# Substitutions in a minibinder against a Pelosinus DsbA-family protein

The target is a predicted dithiol-disulfide isomerase of the DsbA family from Pelosinus.

Target sequence: MTLPLRIIFDFSCPYCYIAWGYVQKLKETVDLAVNWIGWEIHPDLPKDGRMIQDVVPGIVLSERVEKLNGLGKPAGIVPGNKLFVPNTRLALQGLEFARDNGKMQEWVAEVYKTSYVLDKNIGDIQVLIDIARQIGLDAAAFEQAVASERYLPILLETDQECMDKQLEWVPTIFSGPEKVLEGALTYEIFEKALVDLSQLQQ

Starting binder sequence: MKEKKFFKTEEEVIEYLKKKFEEARKEDPEVTAMEQRLLNAMFVFFKDKDGFVLTQYFVYKKEDGTYVLYSGPPFYDHL

A model of the two together, with the target as the first chain:
């Protein structure tokens, strides 16, 4: 039986990337249907983004790297190596375009790979156009939709909804109306919560 | 304080934001404003002396030529 999830996330958040990794791992044993809901948590970032030291002054990089890579290990990802924080507004609009065209999961996967593995700036429209082409989206239609800001109203409505719900964390994971997980997760906590929930649905 | 407001013209939006900025500076004279211009939107951030966002305004120009303004506090990253 399929367990439906909504995950509130932003592409700039390493804990959201970790949650994505956990989803991929748990899908090997639990039938998950994930709807990825984008929330731009750093809207004041410049188009060119910023290095993490400029976003979080006084950050201890070695401790951050150790924590994030430890959390990523069960999923085989290395989230702490990325020190660049991208502007995600265009990538989140691209998520909505991909959703409308049946490619949401592929978009999330390829944006994360491009950002965290290939270390490219996902705030760059040409980078995003290349992703769209690579996963089989109409690149010209994608460019037109993003350039015209077709999906910006959806991003603004999501921001208002997250604020109305007083969400304090990304990722935040819902099943139906219920918030089931949030924040910095270990795989043990993630797996147990979702396996238990999946068994209750049977 | 979160709000949603509607305006007929950009001039009305700018007047509202100028008023809000004057109010913010009465409480803290070191508050600054930063603006991002988009194709159909204008995002405005009031920042403290250290560059942290205190209030954010997302202004969107609708297809009918009118404007909607969303305001509220920033999300605080727990990293």
């Amino acid at each position: 039986m399929t367990l439906p999830l909504r995950i509130i996330f932003d592409f700039s958040c390493p804990y959201c990337y970790i949650a994505w990794g956990y989803v991929q791992k748990l899908k090997e044993t639990v039938d998950l249907a994930v709807n990825w809901i984008g929330w731009e948590i750093h809207p004041d970032l410049p188009k060119d983004g910023r290095m993490i030291q400029d976003v979080v002054p006084g950050i201890v990089l070695s401790e951050r790297v150790e924590k994030l890579n430890g959390l990523g290990k069960p999923a085989g990802i290395v989230p702490g190596n990325k020190l660049f924080v991208p502007n995600t507004r265009l990538a989140l609009q691209g998520l909505e375009f991909a959703r409308d065209n049946g490619k949401m999961q592929e978009w999330v996967a390829e944006v994360y790979k491009t950002s965290y593995v290939l270390d490219k700036n996902i705030g760059d429209i040409q980078v995003l156009i290349d992703i769209a082409r690579q996963i089989g989206l109409d690149a010209a239609a994608f460019e037109q939709a993003v350039a015209s800001e077709r999906y910006l109203p959806i991003l603004l409505e999501t921001d208002q909804e997250c604020m109305d719900k007083q969400l304090e964390w990304v990722p935040t994971i819902f099943s139906g109306p219920e918030k089931v997980l949030e924040g910095a997760l270990t795989y043990e906590i993630f797996e147990k919560a979702l396996v238990d929930l999946s068994q209750l649905q049977q | 304080m979160k709000e949603k407001k509607f305006f007929k013209t950009e001039e009305e939006v700018i007047e509202y934001l100028k008023k809000k900025f004057e109010e913010a500076r009465k409480e803290d004279p070191e508050v600054t404003a930063m603006e991002q211009r988009l194709l159909n939107a204008m995002f405005v951030f009031f920042k403290d002396k250290d560059g942290f966002v205190l209030t954010q305004y997302f202004v969107y120009k609708k297809e009918d030529g009118t404007y909607v303004l969303y305001s509220g506090p920033p999300f605080y990253d727990h990293l």

All structures and effects on binding described here come from computed models of the complex, not from measurement.

## 1. F43→L and Q56→P

Both substitutions fall in binder strands. F43 packs against target R89 and L156, while Q56 only grazes target P43, D159 and M163. When the pair is introduced, the predicted complex is much weaker.

L43 makes only marginal contact with target P43 and R89, and P56 has no stable partner. Leucine may be too small to replace the ring, and proline, lacking a backbone NH, may disturb the strand; the two effects cannot be separated. The starting sequence remains the working design.

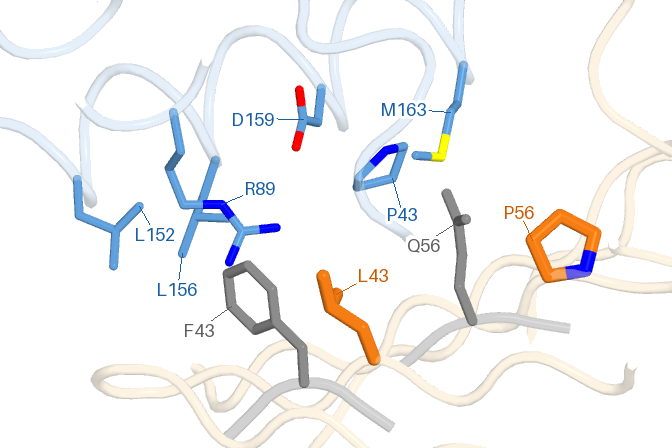
F43→L and Q56→P near target P43, R89, L156 and D159, with old side chains in gray, new ones in orange and target residues in blue. Dashes in these pictures mark polar contacts in a single prediction; some don't hold up in repeat predictions, and the text doesn't count them.

## 2. H78→F

H78, in the binder's C-terminal loop, rests against target W169. Judged against the working design, H78→F confers essentially no change in predicted binding.

F78 packs on the same tryptophan, suggesting that either ring serves here, although neighboring binder D77 loses its hydrogen bond to target H42. The substitution is not retained.

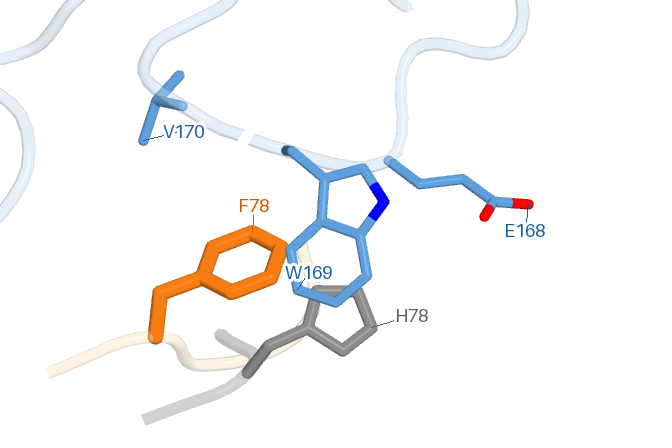
H78→F beside target E168, W169 and V170.

## 3. F43→Y and H78→F

This variant adds a hydroxyl to binder F43, which lies on target R89 and L156, and again replaces H78 beside target W169. Together, the substitutions yield a binder predicted to be tighter.

The pose shifts. Y43 packs on target P43 and hydrogen-bonds to D159, while F78 reaches C13 as well as W169. Binder K2 and K4 gain salt bridges to target E168 and D164, respectively, and binder L38 meets target L152. Since H78→F alone is neutral, the tyrosine probably matters, but it is not tested alone and the two may cooperate. Both enter the working design.

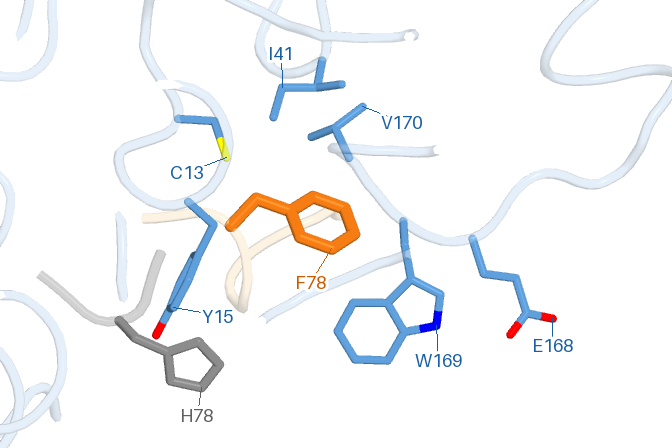
H78→F near target C13, I41 and W169, with the previous binder superposed on the new pose.

## 4. Q56→R

In the working design, strand residue Q56 lightly brushes target I41, P43 and M163. For the Q56→R variant, predicted affinity falls.

R56 forms a salt bridge with target D159, but the binder shifts, losing the K2–E168 and K4–D164 salt bridges and the packing of L38 on target L152. The new ion pair apparently does not compensate for the rearrangement. Q56 is kept.

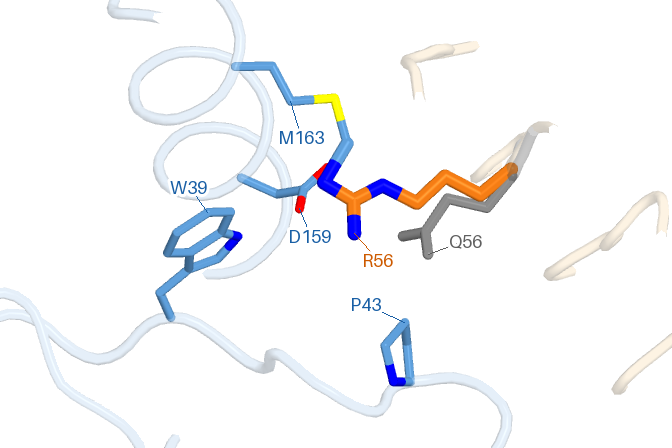
Q56→R near target P43, D159 and M163, with the previous binder superposed on the new pose.

## 5. V53→L

V53 sits in a binder loop and packs against target D44. The predicted annotation for V53→L is strongly affinity-reducing.

Although larger, L53 scarcely reaches D44. The pose moves, again giving up the salt bridges of binder K2 to target E168 and K4 to D164. The compact, β-branched valine may support the loop's shape, but this one contact does not explain so large an effect. V53 stays.

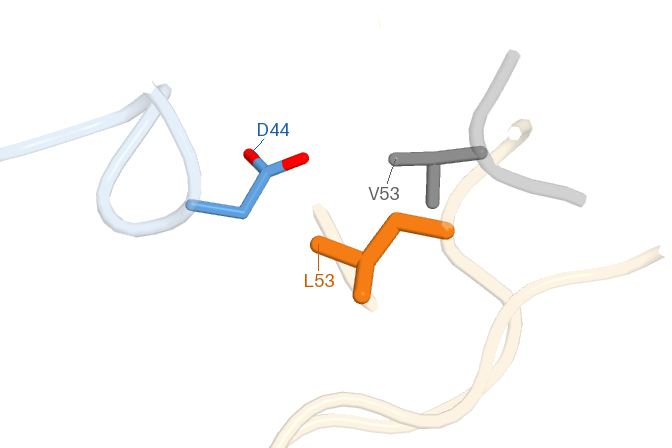
V53→L beside target D44.

## 6. L79→I

The binder's last residue, L79, nestles among target S12, H42, I52, V55, V56 and V85, and its backbone hydrogen-bonds to R64. With L79→I, the binder is predicted to hold the target more loosely.

In a shifted pose, I79 touches only target P14, H42 and I52, and the bond to R64 is gone. Isoleucine is similarly hydrophobic but branches nearer the backbone, so this largely nonpolar pocket probably prefers leucine's shape. The working design keeps L79.

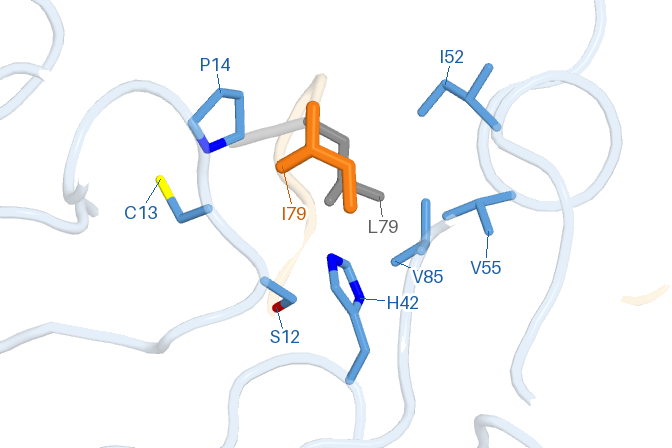
L79→I among target S12, P14, H42, I52, V55 and V85.

## 7. F45→L

From a binder strand, F45 covers P43 and D44 in a target loop. When F45→L is introduced, the modelled complex is weaker.

L45 retains contact with D44 but not P43, and binder V53 also loses D44. Binder F58 picks up target P43 while leaving D159. Aromatic faces pack well against proline rings, which may explain why leucine is a poorer fit. F45 is retained.

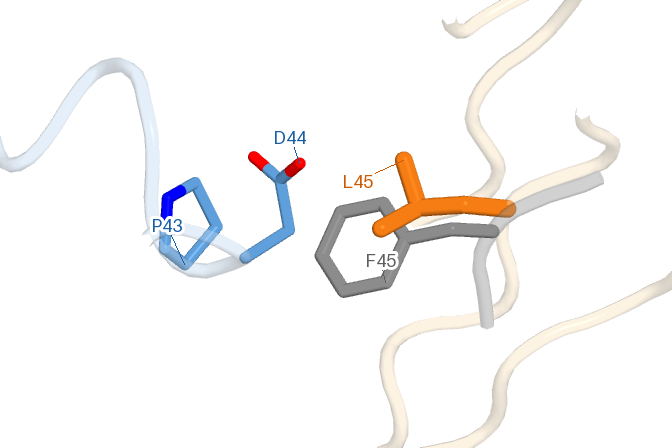
F45→L against target P43 and D44.

## 8. Q36→Y and L79→I

Binder strand residue Q36 hydrogen-bonds to target R89 and the backbone of P43, while L79 fills the pocket around target I52 and V85. Relative to the working design, the two substitutions confer greatly diminished predicted binding.

Y36 keeps the bond to the P43 backbone but loses R89. Here I79 preserves most of leucine's contacts, including R64, though not S12. The decline exceeds that for L79→I alone, suggesting an added cost from tyrosine, which may be unable to bridge both partners as the flexible amide does. Neither is carried forward.

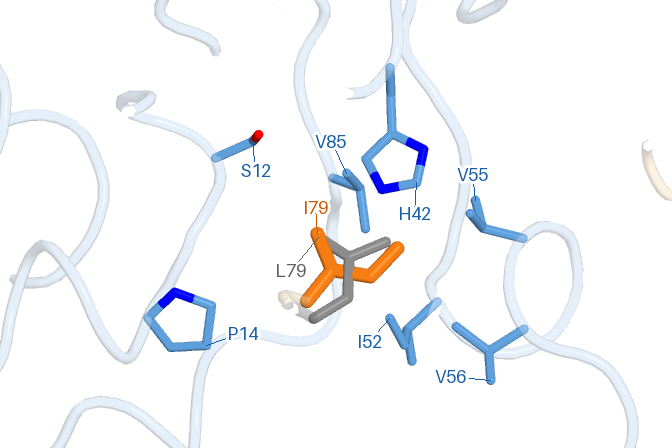
L79→I among target H42, I52, V55, V56 and V85.

## 9. Q36→M

Here binder Q36, which links target R89 and the P43 backbone, is replaced on its own. Q36→M yields a far looser binder in the prediction.

M36 packs against both residues but hydrogen-bonds to neither, and binder Y70 loses its bond to target Q160. Methionine is close to glutamine in size, so the site probably needs an amide that can both donate and accept hydrogen bonds, consistent with the tyrosine result. Q36 stays.

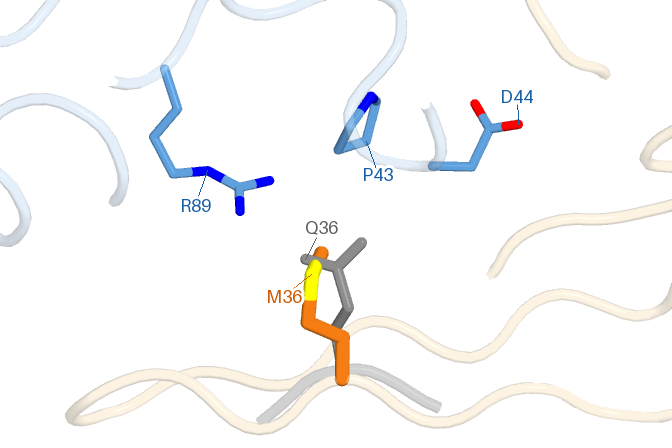
Q36→M near target P43, D44 and R89.

## 10. Y43→L and V68→D

Binder Y43 packs on target P43 and hydrogen-bonds to D159; V68, on another strand, only skims target Q160. For this variant, computed affinity falls sharply.

L43 loses both interactions and merely grazes target R89, while D68 finds no consistent partner. Loss of the ring is a plausible cause, but aspartate is also a poor strand former and adds negative charge near an acidic target helix. Neither can be blamed alone, and the working design is unchanged.

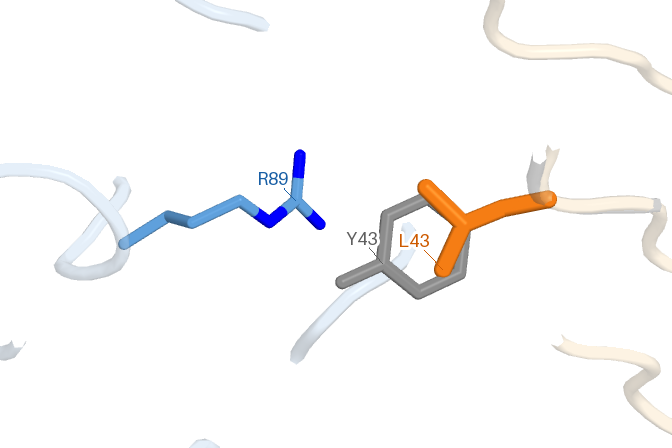
Y43→L near target R89, with the previous binder superposed on the new pose.

## 11. Y43→W and Y76→F

This variant exchanges binder Y43, the partner of target P43 and D159, and loop residue Y76, which lies on target V55, V56 and P57. The pair is predicted to be roughly affinity-neutral.

W43 keeps P43 and gains M163 but lacks the hydrogen bond to D159. F76 still packs on V56 and P57, though not V55. Broader packing may offset the lost bond, and neither hydroxyl appears indispensable, although opposing effects could be cancelling. Both tyrosines remain.

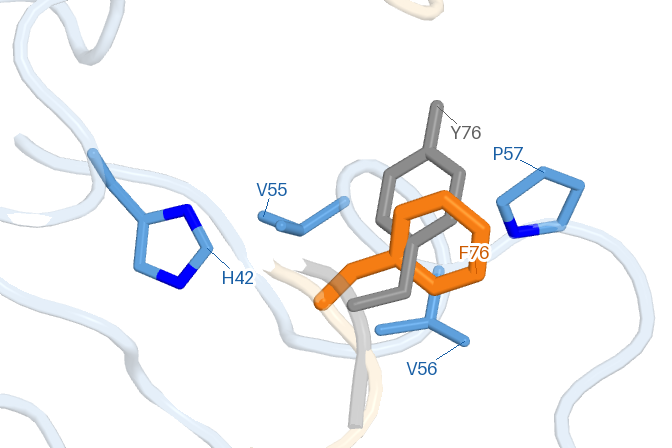
Y76→F against target V55, V56 and P57.

## 12. F78→L and L79→I

At the binder's C-terminus, F78 contacts target C13 and W169, and L79 occupies the adjacent pocket. With both replaced, the binder is expected to engage the target more loosely.

The pose shifts, and L78 packs on target Y15 and W169. I79 keeps H42, I52 and V85 but loses S12, V55, V56 and the bond to R64. Because L79→I alone is also unfavorable, it could account for the result, leaving the effect of L78 uncertain. Both are discarded.

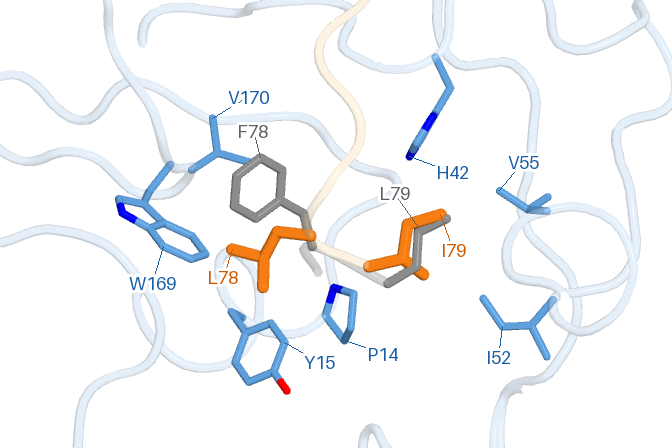
F78→L and L79→I near target Y15, H42, I52 and W169.

## 13. L39→E and Y43→L

Binder loop residue L39 lies on a target helix at L152, P153 and L156, while Y43 engages target P43 and D159. When these substitutions are introduced, the predicted complex is far weaker.

The binder moves onto a different surface. L43 meets target K67 and L71, and the backbone of E39 hydrogen-bonds to target E66, leaving like charges close together. Charging a hydrophobic contact while removing an aromatic one probably destabilizes the original pose, though their shares are unresolved. Neither is adopted.

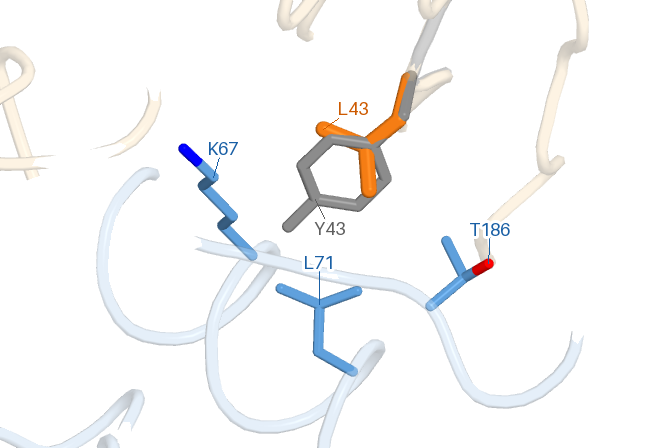
Y43→L near target K67, L71 and T186, with the previous binder superposed on the new pose.

## 14. Q56→R and F78→Y

Binder Q56 lies at the margin of target I41, P43 and M163, and F78 packs against target C13 and W169. Compared with the working design, this combination confers diminished modelled binding.

R56 again pairs with target D159 in a shifted pose. Y78 leaves C13 and W169 and only brushes Y15. Its hydroxyl may fit poorly, but Q56→R alone gives a comparable decline, so no separate penalty is established. Q56 and F78 are kept.

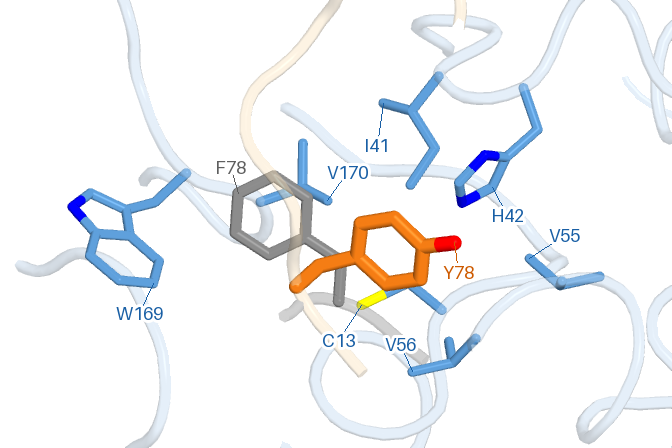
F78→Y near target C13, I41, W169 and V170.

## 15. G72→R

G72, in a binder strand, has no side chain and no persistent contact with the target. G72→R yields a binder predicted to be tighter.

R72 forms a salt bridge with target D159, hydrogen-bonds to the backbone of E40 and I41, and packs on P43 and M163. Binder F58 gives up target M163, and F75 loses a backbone bond to H42. Unlike arginine at position 56, R72 reaches D159 with the pose preserved, probably by filling vacant space between the target's loop and helix. It enters the working design.

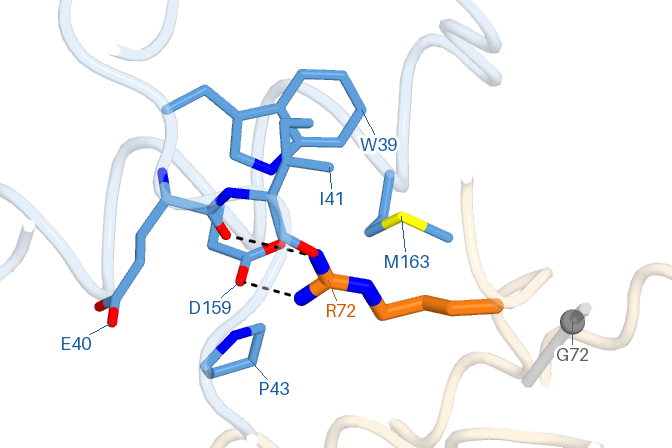
G72→R among target E40, I41, P43, D159 and M163.

## What the predictions favor

The best design overall carries F43→Y, G72→R and H78→F. Its predicted binding is much better than that of the starting binder, and its interface is modelled with confidence.

Final binder sequence: MKEKKFFKTEEEVIEYLKKKFEEARKEDPEVTAMEQRLLNAMYVFFKDKDGFVLTQYFVYKKEDGTYVLYSRPPFYDFL

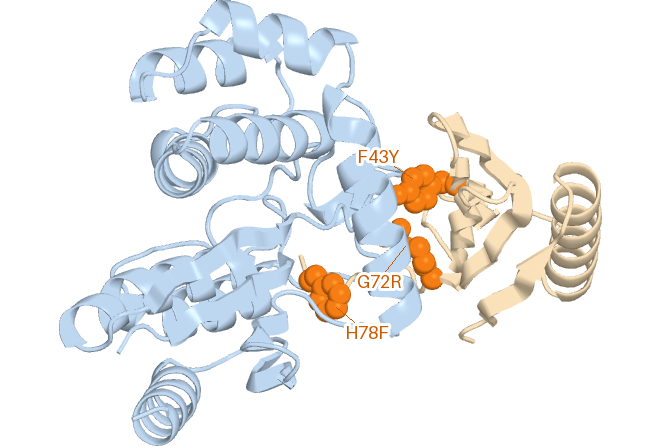
The final complex, with the target in pale blue, the binder in pale orange and side chains that differ from the start as orange spheres.

At the center of the interface, the predictions favor a large aromatic residue at binder position 43 and arginine at 72, converging on target P43 and D159. Around them, the models prefer glutamine at 36 to bridge target R89 and the P43 backbone, phenylalanine at 45 to cover P43, and valine at 53 beside D44.

At the binder's C-terminus, leucine at 79 best suits the pocket lined by target I52, V55, V56 and V85. Aromatic residues at 76 and 78 lie against target P57 and W169, respectively, and appear to allow some variation. Binder L38 and L39 cover the hydrophobic patch at target L152 and L156, while K2 and K4 complement target E168 and D164, although these contacts are not tested individually.

The predictions argue against methionine or tyrosine at 36, leucine at 45 or 53, arginine at 56 and isoleucine at 79. Leucine at 43, proline at 56 and acidic residues at 39 or 68 are also suspect, but are seen only in combinations. An added salt bridge appears useful when it fits the existing pose and preserves the contacts around it.